# Fitting a minibinder to KaiB

How can a binder hold a surface where nonpolar side chains, exposed backbone and positively charged arginines lie side by side? Each calls for different chemistry, and any polar group that gets buried needs a partner in place of water. That is the problem at this site on the circadian clock protein KaiB from Persicimonas caeni.

Target sequence: MSVNVNSASDVSTSSKNLHVAGDTPAGTRPMNKPSDQTLQLRLYVAPNSRASTLARRNLETALDILQPHEADVEVVDVTEHPRRAARDGALVTPLLVRVQPEPRRKVGGTLEDQKSLLAVLSGLS

Starting binder, 86 residues: SEEEEKKLLKDYKRIIRRAIKFEDPEGRELGKAILEGIDLFAKKEEREKAKELFKKLLEIMKGFKDDPFILFSKAMMRDLIEEINQ

Predicted complex (target, then binder):
Amino acid sequence: MSVNVNSASDVSTSSKNLHVAGDTPAGTRPMNKPSDQTLQLRLYVAPNSRASTLARRNLETALDILQPHEADVEVVDVTEHPRRAARDGALVTPLLVRVQPEPRRKVGGTLEDQKSLLAVLSGLS
Amino acid sequence: SEEEEKKLLKDYKRIIRRAIKFEDPEGRELGKAILEGIDLFAKKEEREKAKELFKKLLEIMKGFKDDPFILFSKAMMRDLIEEINQ
């Protein structure tokens, strides 16, 4: 039972994936789609940057701790993709952009404050 | 498309304007020249002038340390030069 730690009150069948509750109301639409648990991230980096290397490592560590069900992580080099960088305002790198879950969040720097990073990745901030 | 280009140039100008606020006087003058180049680029009849200005600025910027403002500005100007060369 590696997954339901904080739902310890959940001894029973009331698992949190509950669009299940019997199909009846007829084809329950997936309104509770796990998209709220899906992470979509972009990490803007610059070449030959120690800060960018540290941010990638710290992000990897945080994702290992969080164990998200699904994560899409894209690393974007601003010197190769200036148009994307401009669109996301990624002048100063490294810059982490959480595209999902909404609202969009931006965190600059080496991501060394693990507690704050985990809060962002889990949707708490 | 013309609408996509306008949006791109708006994004480029916004980021340069923000960067200028944190630069020393020399960096601010560089940023102002870049903004002039983007304004020239926006007018099809002025694109060759924009290209000439961007090439001159890129040459000048070889003497600058590659901080985030300089790195982005170089990448942005090269992107616009490539657009003109198409």
């Amino acid at each position: 039972m590696s997954v339901n730690v904080n739902s310890a009150s959940d001894v029973s069948t009331s698992s949190k994936n509950l669009h299940v509750a019997g199909d009846t109301p007829a084809g329950t639409r997936p309104m509770n789609k796990p998209s709220d648990q899906t992470l979509q991230l972009r990490l803007y980096v610059a070449p030959n940057s120690r800060a960018s290397t540290l941010a990638r490592r710290n992000l990897e560590t945080a994702l290992d701790i969080l164990q998200p069900h699904e994560a899409d992580v894209e690393v974007v080099d601003v010197t190769e993709h200036p148009r994307r960088a401009a669109r996301d305002g990624a002048l100063v790198t490294p810059l982490l952009v959480r595209v999902q879950p909404e609202p969009r969040r931006k965190v600059g720097g080496t991501l060394e404050d693990q507690k704050s990073l985990l809060a962002v990745l889990s949707g708490l901030s | 498309s013309e609408e996509e280009e306008k949006k791109l140039l708006k994004d480029y100008k916004r980021i340069i304007r923000r960067a200028i606020k944190f630069e020393d006087p020399e960096g601010r003058e560089l940023g102002k020249a870049i903004l002039e180049g983007i304004d020239l680029f926006a007018k099809k009849e002025e694109r060759e002038k924009a290209k000439e200005l961007f090439k001159k600025l890129l040459e000048i910027m070889k003497g600058f340390k590659d901080d985030p403002f300089i790195l982005f500005s170089k990448a942005m100007m090269r992107d616009l030069i490539e657009e003109i060369n198409q």

All structures and binding effects here are computed, so however plausible, they remain unmeasured predictions.

The binder presents helices 1 and 4 to a KaiB helix bearing Pro82, Arg83, Ala86 and Arg87, and to neighboring loops that include Thr79 and Gly89 through Thr93. Each candidate makes one replacement in the incumbent, the best design so far.

## The binder's C-terminal end

Q: Binder Gln86, in the terminal loop, has no steady contact with KaiB. What does Q86N do?

A: It is predicted to be harmless but no help, and the incumbent stays. The shorter amide also finds no lasting partner, which probably explains the tie.

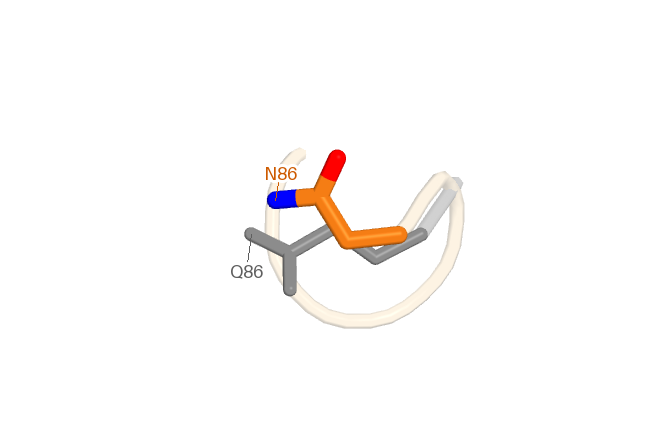
Q86N, with no target residue near enough to draw; close-ups show the old side chain in gray, the new in orange and any target residues in blue. In every panel, a dashed line is a polar contact in that particular model; the text goes by what most predictions agree on, which may be fewer bonds.

Q: Binder Asn85, on helix 4, also lacks a steady contact. How does N85D fare?

A: It scores about level with the incumbent and is not kept. The aspartate makes no steady contact either. Elsewhere, binder Arg14 gains a hydrogen bond to the backbone of target Ala86, without evident benefit.

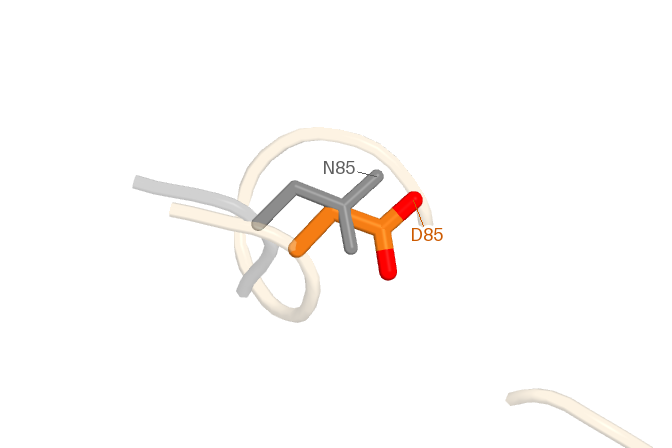
N85D, with no target residue near enough to draw.

## Helix 4 along the target helix and loop

Q: Binder Asp79 lies against target Arg83 and forms a salt bridge with it. What follows from D79E?

A: The candidate is a far poorer predicted binder and is dropped. The calculation cannot place it on KaiB with confidence, so its contacts are unknown. Since the charge is unchanged, the extra methylene may be more than this spot can accommodate.

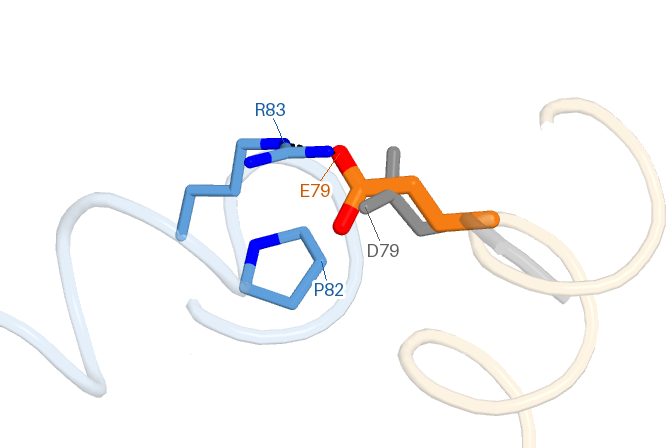
D79E, shown with target Pro82 and Arg83.

Q: Binder Pro68, on helix 4, only grazes target Leu91. What about P68D?

A: It is predicted to bind far better and becomes the incumbent. Asp68 rests against target Val92 and hydrogen-bonds to both the backbone and the side chain of Thr93. A short carboxylate can accept hydrogen bonds that proline's ring cannot, so it likely anchors this loop. Elsewhere, binder Asp11 gains packing and a salt bridge with target Arg87.

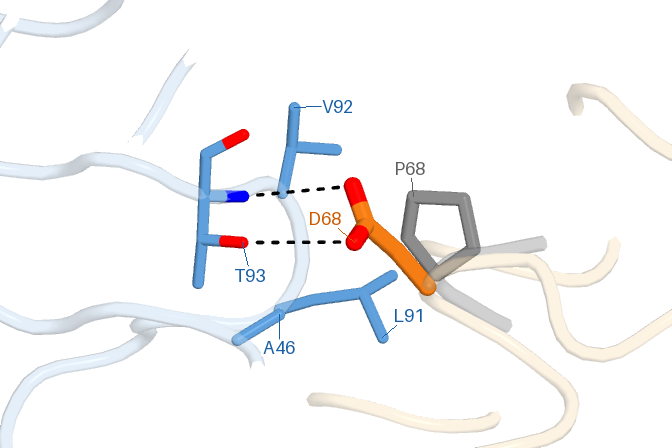
P68D, shown with target Ala46, Leu91, Val92 and Thr93.

Q: Binder Asp68 now meets target Val92 and hydrogen-bonds to Thr93. What does D68S change?

A: The candidate scores below the incumbent, so Asp68 stays. Serine only brushes target Leu91, Val92 and Thr93, and the bridge from binder Asp11 to target Arg87 disappears. Polarity alone seems insufficient: the shorter, neutral side chain does not reproduce the hydrogen bonds.

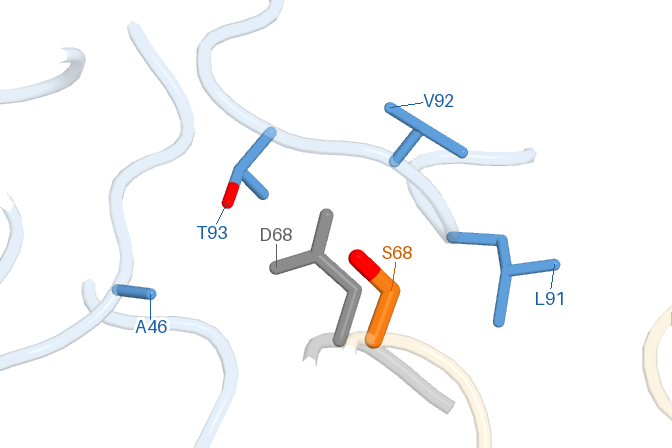
D68S, shown with target Ala46, Leu91, Val92 and Thr93.

## The middle of helix 1

Q: Binder Tyr12 spreads across target Pro82, Arg83 and Ala86. How does Y12I compare?

A: It is strongly disfavored by the calculation and is discarded. Isoleucine keeps only slight contact with target Ala86, and binder Asp11 loses its packing and salt bridge with target Arg87. A compact, branched side chain probably cannot cover the helix face as the broad ring does.

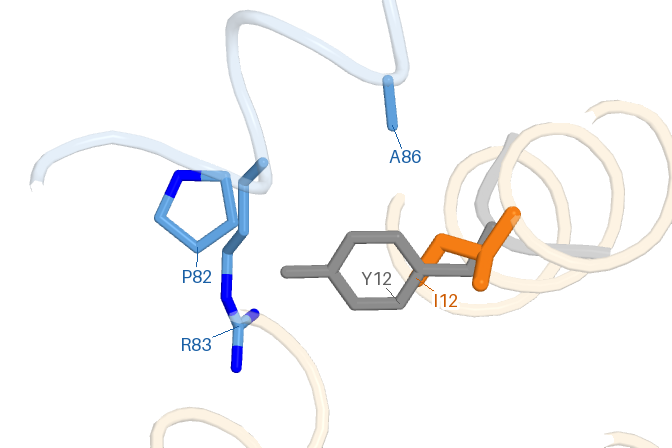
Y12I, shown with target Pro82, Arg83 and Ala86.

Q: In the incumbent, binder Ile15 touches target Ala86, Gly89 and Leu91. What is the effect of I15M?

A: It gives a better predicted binder, which takes over as incumbent with Asp68 retained. Methionine keeps those contacts and adds target Ala90, while binder Ala19 now meets target Leu91. The longer, flexible chain seems to follow the surface more closely where the target helix turns into loop.

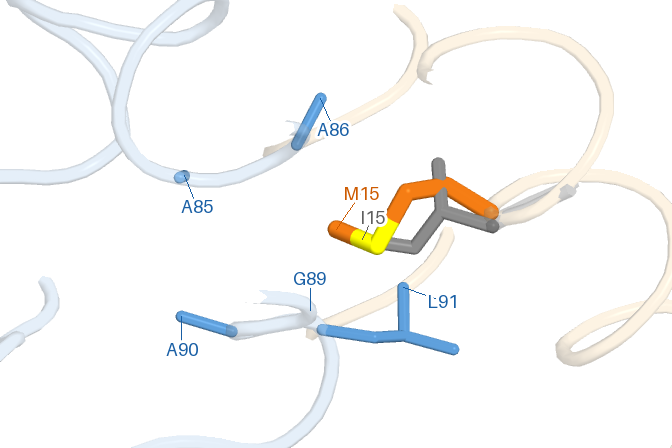
I15M, shown with target Ala85, Ala86, Gly89, Ala90 and Leu91.

## Helix 4 around target Leu91

Q: Binder Asp68 still lies on target Val92 and hydrogen-bonds to Thr93. What happens with D68L?

A: It is predicted to be very harmful, and Asp68 remains. Leucine nestles against target Leu91, Val92 and Thr93 but cannot hydrogen-bond through its side chain. Target Arg87 also loses its contact with binder Lys7 and its bridge to binder Asp11. Together with proline and serine, this suggests that the bonds to Thr93 matter more here than nonpolar contact.

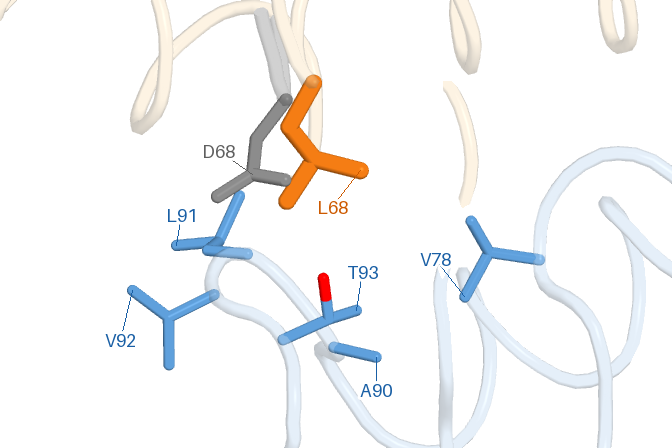
D68L, shown with target Val78, Ala90, Leu91, Val92 and Thr93.

Q: Binder Phe72 sits against target Pro82, Ala86 and Leu91. Where does F72Y land?

A: It is predicted to bind worse and is set aside. Tyrosine still touches target Pro82 and Leu91 and adds a hydrogen bond to the Pro82 backbone, but loses Ala86. The new bond may not repay the cost of burying a hydroxyl and shifting the ring in this nonpolar patch.

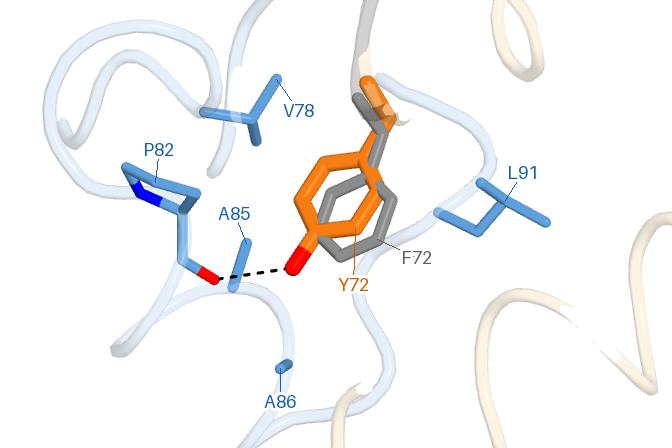
F72Y, shown with target Val78, Pro82, Ala85, Ala86 and Leu91.

## Facing the target's arginines

Q: Binder Leu8, on helix 1, leans on target Arg83. What comes of L8Y?

A: The calculation has no real preference, so Leu8 stays. Tyrosine leans on the same arginine and reaches nothing new, suggesting that either side chain covers it adequately.

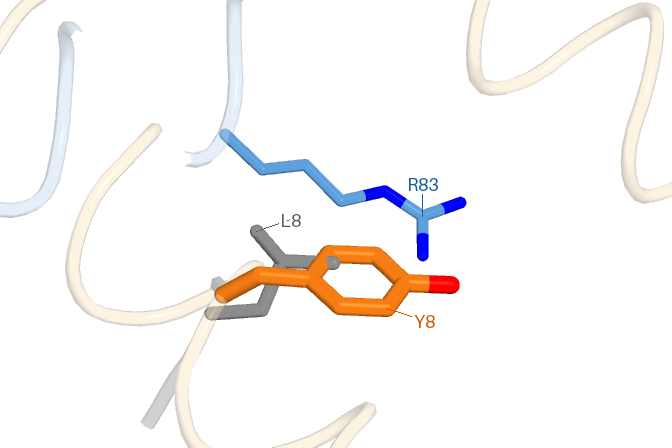
L8Y, shown with target Arg83.

Q: Binder Lys7 touches target Arg87, putting two positive charges close together. What does K7R do?

A: It is predicted to bind about as well, and the incumbent stands. Arginine preserves both the contact and the like-charge pairing, so the chemistry changes little.

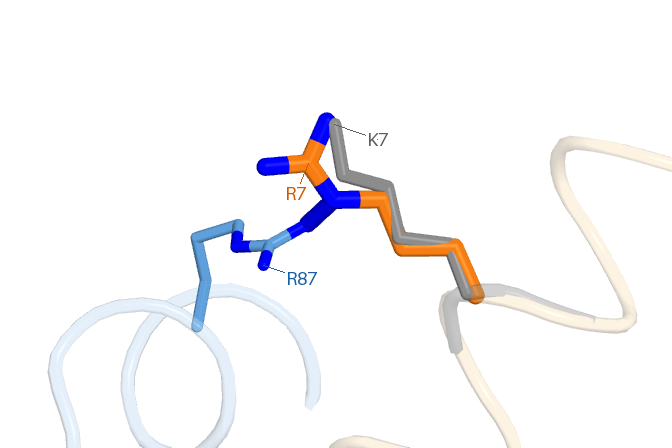
K7R, shown with target Arg87.

Q: Starting again from binder Lys7 beside target Arg87, how does K7T fare?

A: It is predicted to be neutral and is not adopted. Threonine removes the positive charge and hardly reaches Arg87. Lost packing may offset relieved repulsion, or both may be minor at this position.

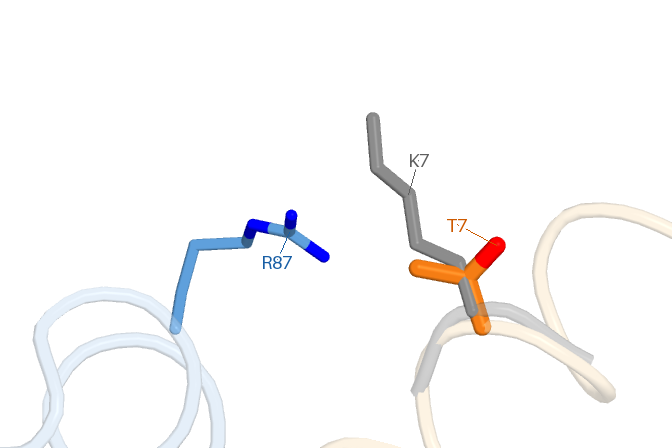
K7T, shown with target Arg87.

Q: Binder Glu83, on helix 4, forms a salt bridge with target Arg83. What is the result of E83R?

A: The candidate is a poorer predicted binder and is rejected. The new arginine sits near the target's Arg83, likely turning attraction into repulsion. Other contacts go too: binder Lys7 packing and the Asp11 bridge at target Arg87, and binder Phe72 against target Leu91.

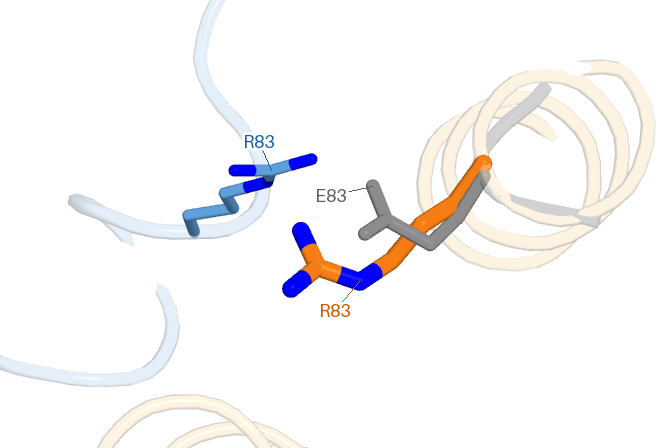
E83R on the binder, shown with the target's Arg83.

Q: With binder Glu83 still bridged to target Arg83, what about E83A?

A: It scores roughly even with the incumbent, which keeps Glu83. Alanine scarcely contacts the arginine, and binder Lys7 no longer rests on target Arg87. This bridge appears dispensable, perhaps because binder Asp79 already pairs with Arg83. The penalty for E83R therefore probably comes from the added positive charge.

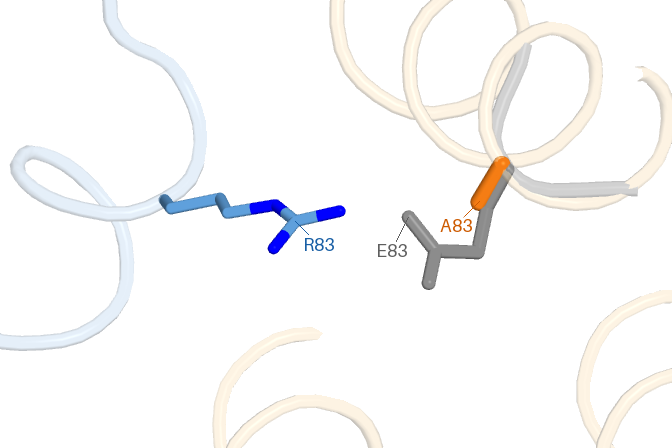
E83A, shown with target Arg83.

## Beside the target loop

Q: Binder Phe69, on helix 4, makes glancing contact with target Leu91. How does F69N compare?

A: It is predicted to be harmless, with no gain, and is not carried forward. Asparagine touches Leu91 just as lightly, and binder Lys7 loses its packing on target Arg87. The ring apparently contributes little to the interface.

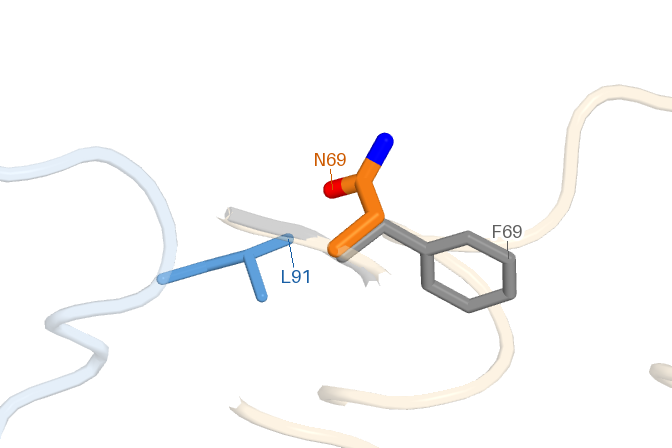
F69N, shown with target Leu91.

Q: Binder Met15 covers target Ala86, Gly89, Ala90 and Leu91. What follows from M15T?

A: It is disfavored by the calculation, so Met15 stays. Threonine retains only Leu91, and binder Arg18 loses a hydrogen bond to the backbone of target Gly89. Like isoleucine, threonine branches close to the backbone and probably lacks methionine's reach.

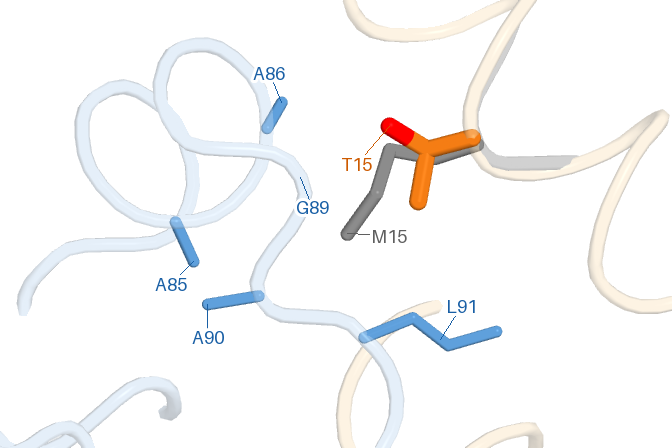
M15T, shown with target Ala85, Ala86, Gly89, Ala90 and Leu91.

## What the site asks of a binder

The best design overall carries I15M+P68D. It is predicted to bind far better than the start, and its interface is modelled with confidence.

Final sequence: SEEEEKKLLKDYKRMIRRAIKFEDPEGRELGKAILEGIDLFAKKEEREKAKELFKKLLEIMKGFKDDDFILFSKAMMRDLIEEINQ

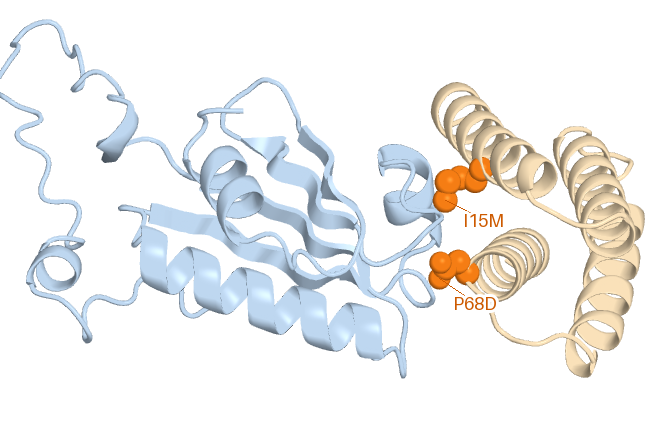
The whole final complex, with the target pale blue, the binder pale orange and the side chains that differ from the start as orange spheres.

The predictions favor a nonpolar center on the binder: a broad ring at Tyr12 over target Pro82, Arg83 and Ala86, an unsubstituted ring at Phe72, and a long, flexible Met15 reaching target Gly89 through Leu91. Around it they favor short carboxylates, with binder Asp68 hydrogen-bonded to target Thr93 and binder Asp79 paired with target Arg83. The bridge from binder Asp11 to target Arg87 often disappears in poorer candidates, though no replacement tests it directly.

Binder positions 7, 8, 69, 85 and 86 tolerate the replacements tried, and position 83 accepts alanine. The calculation argues against proline, serine or leucine at binder position 68, glutamate at 79, isoleucine at 12, short branched side chains at 15, an added hydroxyl at 72, and a positive charge at 83 facing the target's arginine.